Designing a minibinder against DNA polymerase III subunit psi

A phenylalanine on a strand stands out at the site considered here on the target, the psi subunit of DNA polymerase III from Aliivibrio. Like other strand residues, it offers a partner two kinds of chemistry: a side chain to lean against and backbone groups that can form hydrogen bonds. Helices and proline-containing loops surround it.

Target sequence: MPQQALQFLNEMDISVWQVRQTSYFPALENTTLSLPETCQLLFVAPAIPTERDAFLFGKVLASMKLSPEQALFLSSESLEYIGEHHLDWCWFSGVSTTELEGVKILTSPLLSEMHSNTQSRRDLWRQICSYDN

The starting design is a helical minibinder of 83 residues: NLSEKEKEKLSKLILKELKEILKRIESAEGNLEARRVMYSQLITQFVVYAPKFSEKHLKETEKIIKKAKKELKKVEKELKKLQ

The two are predicted to dock like this:
Amino acid sequence: MPQQALQFLNEMDISVWQVRQTSYFPALENTTLSLPETCQLLFVAPAIPTERDAFLFGKVLASMKLSPEQALFLSSESLEYIGEHHLDWCWFSGVSTTELEGVKILTSPLLSEMHSNTQSRRDLWRQICSYDN
Amino acid sequence: NLSEKEKEKLSKLILKELKEILKRIESAEGNLEARRVMYSQLITQFVVYAPKFSEKHLKETEKIIKKAKKELKKVEKELKKLQ
């Protein structure tokens, strides 16, 4: 039993965390996700940030005056199942951008590609500032 | 669609993976901000997905999240001291 599920996990080409959120809960694919009222930013990426990526992610949120509990990670595939929400921002990192009505859109490379790329961090900051008018 | 037995098996595996993620956060070297972010994301993800867990494993998962909330408070207190 555990070995069969581990084999299923090993055949996926996405992060274990993302696989667990998507592949292990098929009912999620057929139901609407209600986001917590505190969720102001949706982070759409192939994997949840860890280690250095989590640090950079947290620094970006702080610059936007957001705490980590105000952000939620989702895969691109889960985006269409979002129902009720109070999002201000949707940040697409290393994935295709999609418009969300009434939500400010940010686009960047993968977090892992931004650590050594000052221009990518500056470009993200410029996008954030562009919405301040 | 998954049977109730398949849901139980997957919930057990997800619980094992949550424990492993928690250990990775605890073993991560040095960075309080990264740990704060990872604990917060683990808790937020649980809130969104908790209604989909089997009842058998929900209680144990809630204990793990309660521990993560405790650790998050400790990290936040340590971060305030550095400010």

All structures here are predicted, and the binding outcomes are computed from their interfaces rather than measured. Each variant is made from the working design, meaning the best one so far, and is compared with it. Substitutions always refer to the binder.

1. Y49S likely disfavors complex formation, according to the prediction. It replaces a large aromatic ring on the binder's second helix with a small hydroxyl side chain, giving up surface that could be buried. Neither the starting design nor this variant can be placed reliably on the target, so no particular contact accounts for the result. The starting design remains the working design.

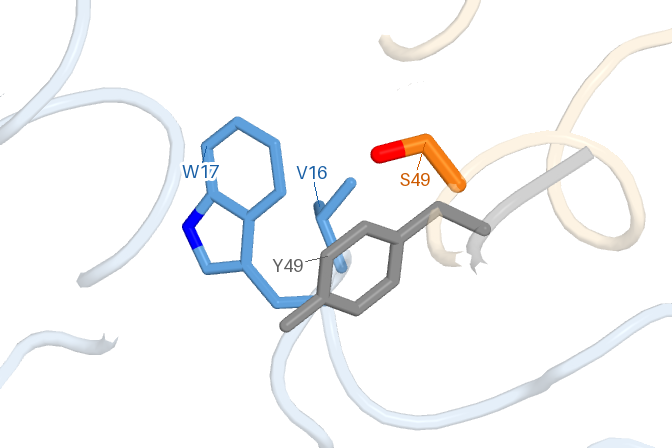
Y49S is shown near target V16 and W17, with the old binder overlaid on the new pose, the old side chain in gray, the new one in orange and target residues in blue. These views use one predicted model apiece and draw its polar contacts as dashes; the text follows the consensus of the predictions, so the two can differ.

2. Predicted affinity after A34L stands below that of the working design. Leucine adds branched hydrocarbon where the second helix carries only a methyl group. Such bulk generally pays only when it has a complementary surface to meet, and the docking is uncertain both before and after. Alanine stays.

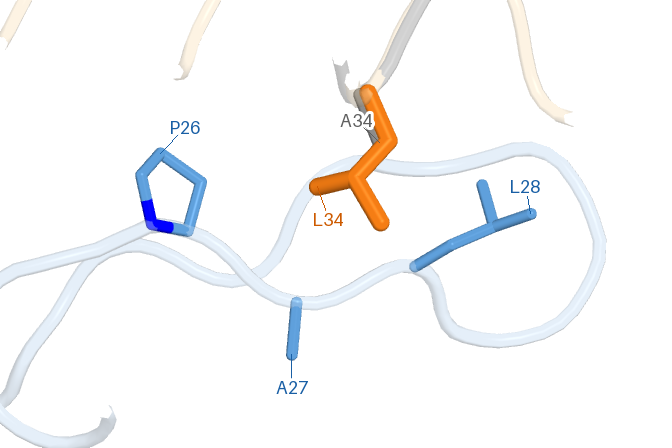
A34L is shown with target P26, A27 and L28, the old binder overlaid on the new pose.

3. Probably, Q45D leaves the binder holding the target less tightly in the model. A neutral amide on the second helix becomes a shorter, negatively charged group that cannot donate hydrogen bonds and suits a helix less well. Any of these differences could matter, but there is no dependable pose to decide among them. The substitution is dropped.

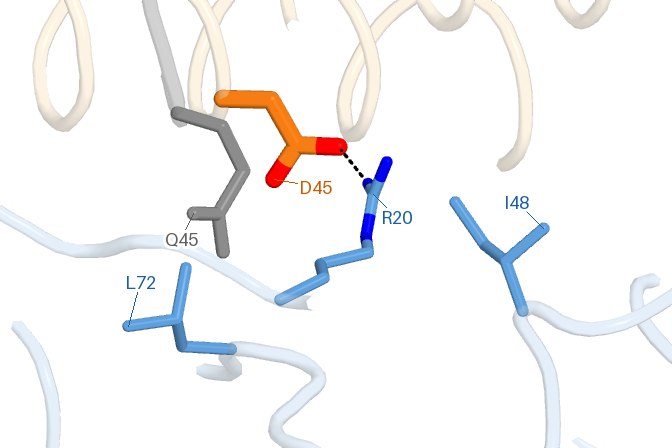
Q45D appears with target R20, I48 and L72, the old binder superimposed on the new pose.

4. It seems that A34M, when placed in the working design, is unfavorable to predicted binding. Methionine is unbranched and more flexible than leucine, yet it too loses to alanine at this second-helix position. The binder's placement stays unresolved, and methionine is not kept.

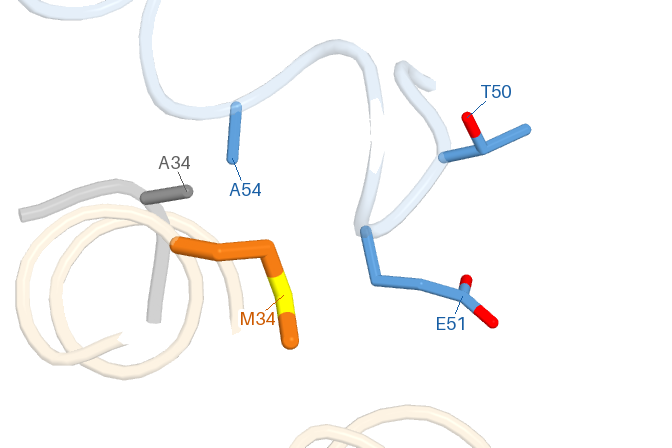
A34M appears with target T50, E51 and A54, the old binder superimposed on the new pose.

5. What is modeled in this case is A34W, and it appears to impair binding to the target. Tryptophan brings a broad, rigid ring system that needs considerable room. With no trustworthy complex, we cannot tell whether crowding is the cause. The working design is unchanged.

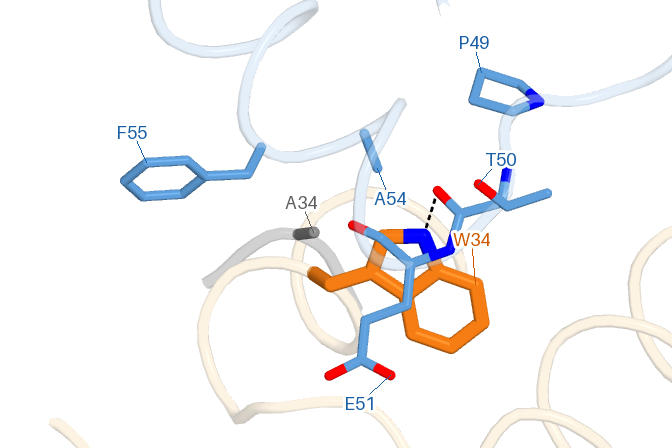
An overlay of the binders shows A34W with target P49, T50, E51, A54 and F55.

6. A34I likely disfavors formation of the modeled complex. Isoleucine branches close to the backbone, which helices accommodate less readily than alanine, and again no clear docking emerges. Since leucine, methionine and tryptophan also lose here, a reasonable inference is that added hydrophobic bulk at binder position 34 does not suit the starting design. Alanine is retained.

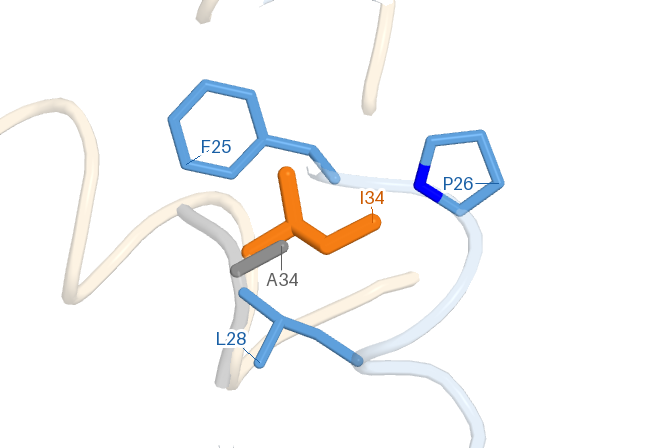
An overlay of the binders shows A34I with target F25, P26 and L28.

7. Computed affinity after E33K falls below that of the working design. The substitution turns a negative charge on the second helix into a positive one, which can alter interactions within the binder as well as with the target. Neither version has a settled pose, so the cause is unknown. Glutamate stays.

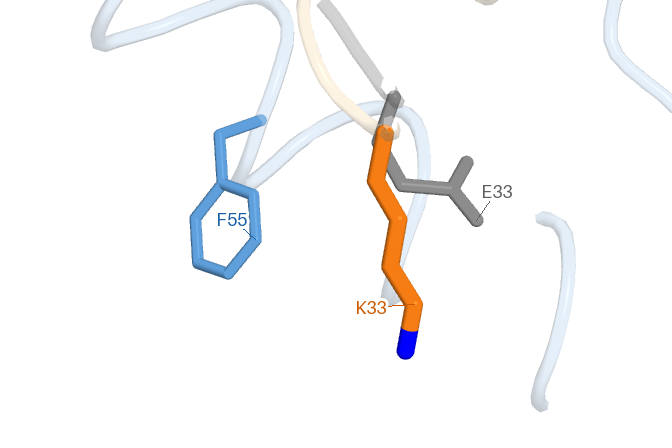
E33K is shown with target F55.

8. S40D probably leaves the binder gripping the target less tightly, as predicted. Aspartate puts a charge in the middle of the second helix, and a carboxylate costs more to remove from water than a serine hydroxyl. That is only a possible reason, because the interface remains undefined. The variant is set aside.

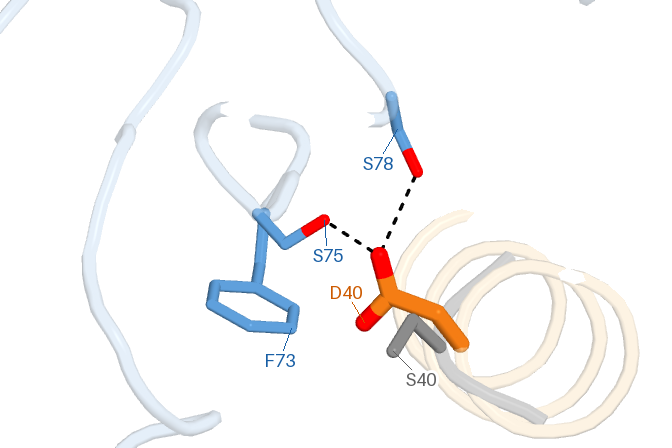
S40D is shown with target F73, S75 and S78, the old binder overlaid on the new pose.

9. It seems that V37A, introduced into the working design, is unfavorable to computed binding. Alanine is usually the better helix former, so the loss may instead reflect the nonpolar surface that valine provides on the second helix. The structures are too uncertain to confirm this, and valine is kept.

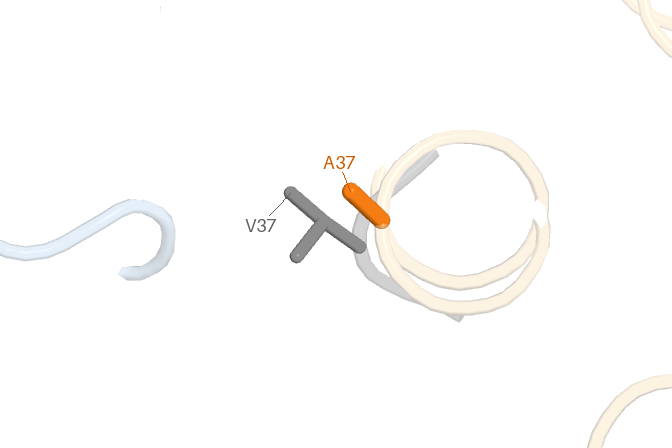
V37A is shown with the old binder overlaid on the new pose and no target residue near enough to draw.

10. The substitution modeled here is Q41E, and it appears to weaken binding to the target. Glutamate has nearly the shape of glutamine, but it trades a hydrogen-bond donor for a negative charge. This suggests that chemistry matters at this second-helix position even when size is preserved, although no reliable contacts are available to show it. Glutamine stays.

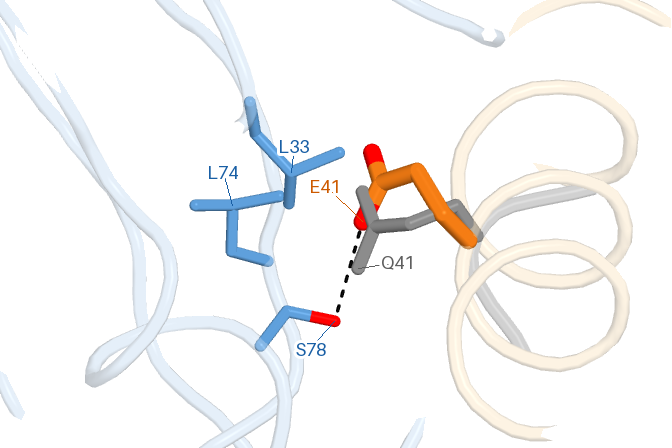
Q41E appears with target L33, L74 and S78, the old binder superimposed on the new pose.

11. A28L likely works against complex formation in the prediction. This position lies in a binder loop, where a larger hydrophobic side chain might remain exposed or disturb the turn. The model finds no convincing placement with either residue, and the substitution is discarded.

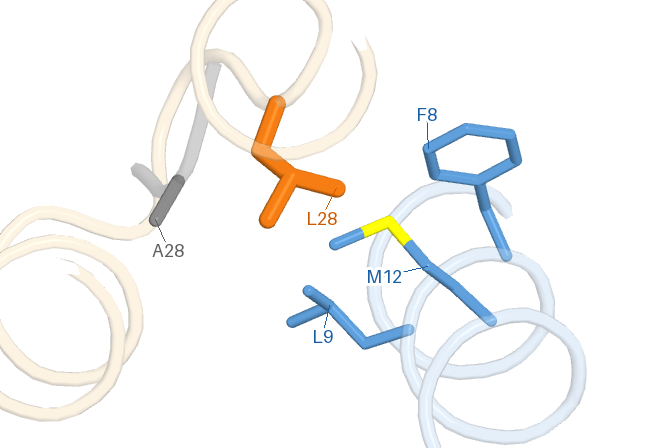
A28L is shown with target F8, L9 and M12.

12. Expected affinity after Y49N stands below that of the working design. Asparagine, like serine earlier, keeps a polar group on the second helix while removing the ring. The two results suggest that tyrosine's size or aromatic surface is useful, though the docking is still in doubt. The starting sequence remains the working design.

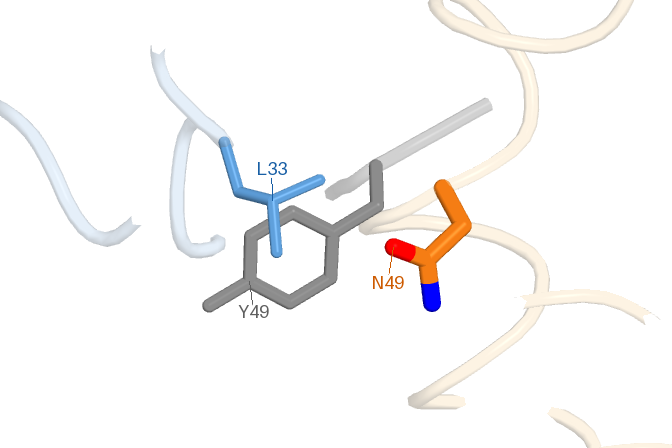
An overlay of the binders shows Y49N with target L33.

13. Probably, L13Q leaves the binder holding the target far more tightly, by the model's estimate. With leucine at this first-helix position there is no reliable pose. With glutamine a defined complex appears, in which binder Q13 rests against P26 in a target loop. Glutamine can lay its methylene groups on a proline ring while its amide stays in water, which may suit a partly exposed position. That contact alone hardly explains so large a gain, and removing the leucine may also discourage competing placements. L13Q is carried into the working design.

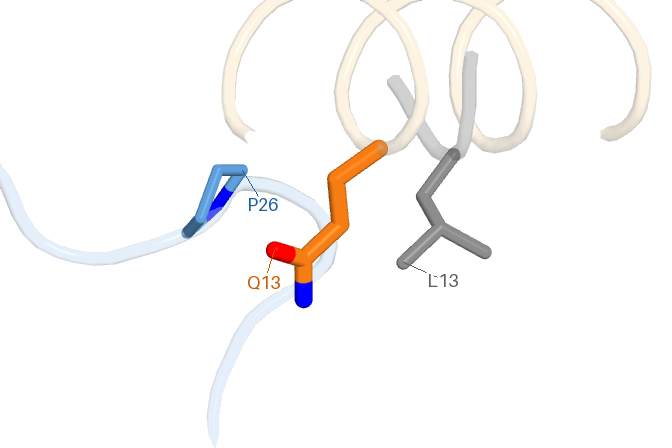
L13Q is shown with target P26, the old binder overlaid on the new pose.

14. It seems that K52M, when placed in the working design, is strongly unfavorable to predicted binding. Binder K52, on the second helix, hydrogen-bonds to target T31 and to the backbone of target T32, both in a loop. Methionine has a similar long shape but lacks the amino group that donates those bonds, and with it the complex loses its defined arrangement. The lysine's polar tip plausibly helps fix the binder against this loop. Lysine is retained.

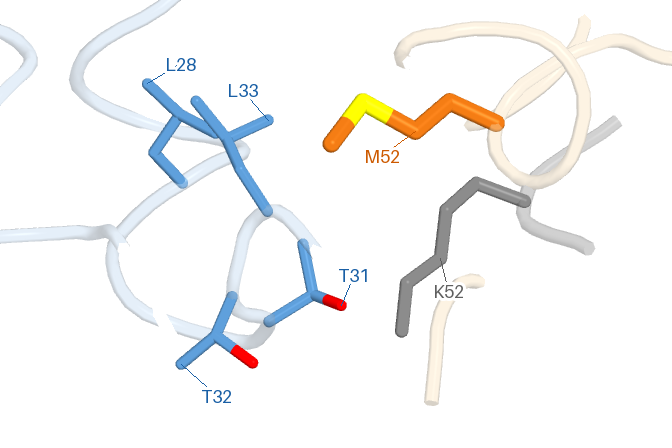
K52M is shown with target L28, T31, T32 and L33.

15. What is modeled in this case is T44N, and it appears to enhance binding to the target. The original threonine, on the second helix, hydrogen-bonds to the backbone of target E69. Asparagine keeps that bond, reaches the backbone of target strand residue A71, and touches target P36. Its amide extends farther than threonine's hydroxyl, which may fit these backbone groups better. The surroundings shift too. Binder Q41 gives up its packing and backbone bond with target P49 and bonds to the backbone of target P68 and A71. Binder V37 gains contact with target F57, while binder L2 leaves target T31. The benefit may therefore come partly from this resettling. T44N joins L13Q in the working design.

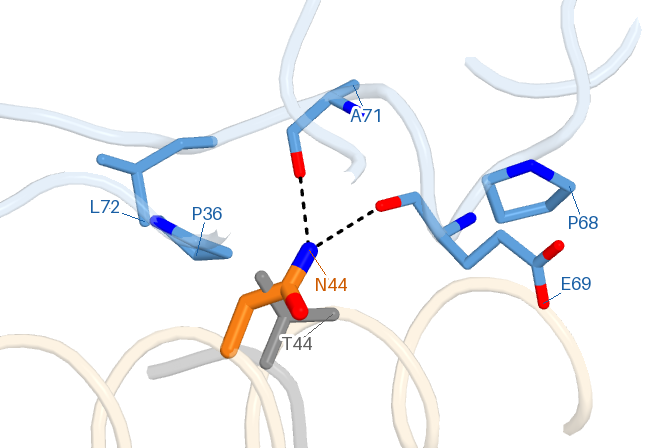
T44N is shown with target P36, P68, E69, A71 and L72.

16. V37R likely disfavors complex formation, and the predicted penalty is large. Binder V37 nestles against target A54, F57 and P68, a nonpolar patch well matched to a compact hydrocarbon. With arginine, the model no longer settles on a pose, presumably because a long, charged side chain is hard to fit and bury there. Together with the earlier loss from alanine, this points to a need for moderate hydrophobic bulk. Valine stays.

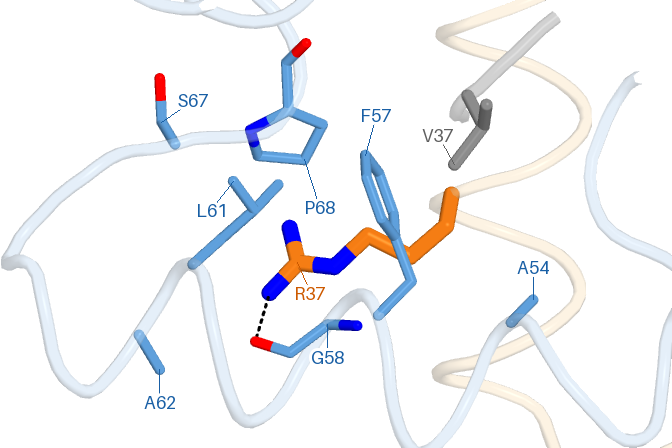
V37R is shown with target residues including A54, F57, G58 and P68.

17. Predicted affinity after M38H stands far below that of the working design. Methionine, on the second helix, lies against target T50 and A54. Histidine keeps the A54 contact and hydrogen-bonds to target Y24 and the backbone of target P49, but loses T50. Binder A28 and A34 now touch target E51, and binder Q41 touches target L72. Meanwhile, on the first helix, binder I21 parts from target I48, and binder R24 loses both its hydrogen bond and its packing with target T50. The rigid, polar ring may shift the interface enough that the new contacts cannot repay those lost. Methionine is kept.

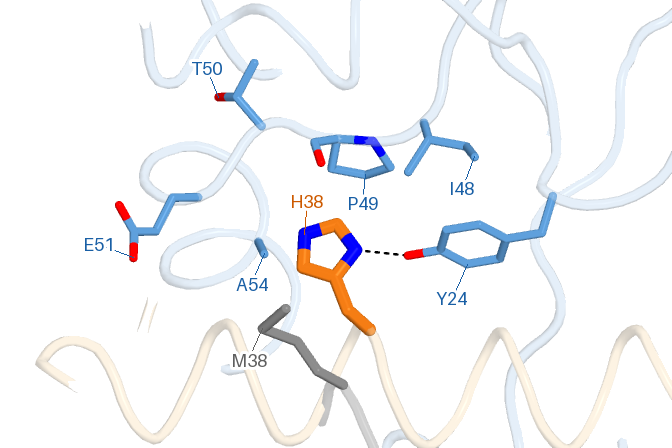
M38H is shown with target Y24, I48, P49, T50, E51 and A54.

The best design overall is L13Q+T44N. It has a confidently modeled interface and is predicted to bind far better than the starting design.

Final sequence: NLSEKEKEKLSKQILKELKEILKRIESAEGNLEARRVMYSQLINQFVVYAPKFSEKHLKETEKIIKKAKKELKKVEKELKKLQ

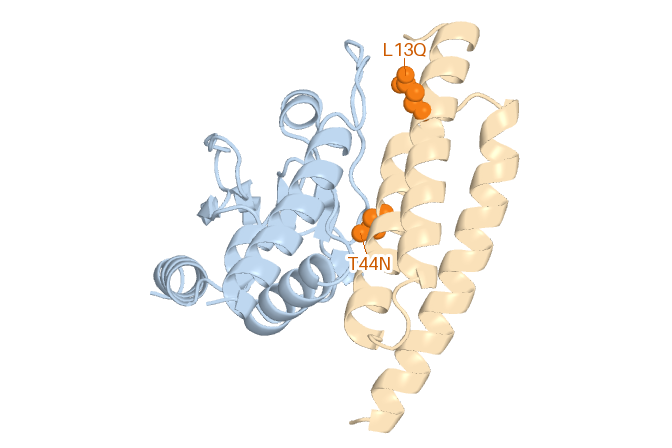
The final complex is shown with the target in pale blue, the binder in pale orange and the L13Q+T44N side chains as orange spheres.

For this target, the predictions favor a binder whose second helix presents neutral amides to the target's backbone. Binder Q41 bonds to the main chain of target P68, A71 and F73, the strand phenylalanine. Binder N44 does the same with target E69 and A71, and binder Q45 with target F73. Nonpolar side chains flank these amides. On one side, a compact binder V37 meets target A54, F57 and P68, and a flexible binder M38 meets target T50 and A54. On the other, binder V47 and V48 cover target P36, and the aromatic binder Y49 meets target F25. Binder position 52 favors a long hydrogen-bond donor directed at target T31 and T32.

The first helix supplies support. Glutamine is strongly preferred to leucine at binder position 13, beside target P26. Binder I14, E17 and I21 contact target F25, Y24 and I48 respectively, and binder R24 forms a salt bridge with target E51, although no substitution tests these positions.

The predictions argue most strongly against arginine at binder position 37, histidine at 38 and methionine at 52. More tentatively, because the comparisons lack reliable poses, they discourage hydrophobic bulk at binder positions 28 and 34, lysine at 33, alanine at 37, acidic side chains at 40, 41 and 45, and small polar replacements for the ring at 49.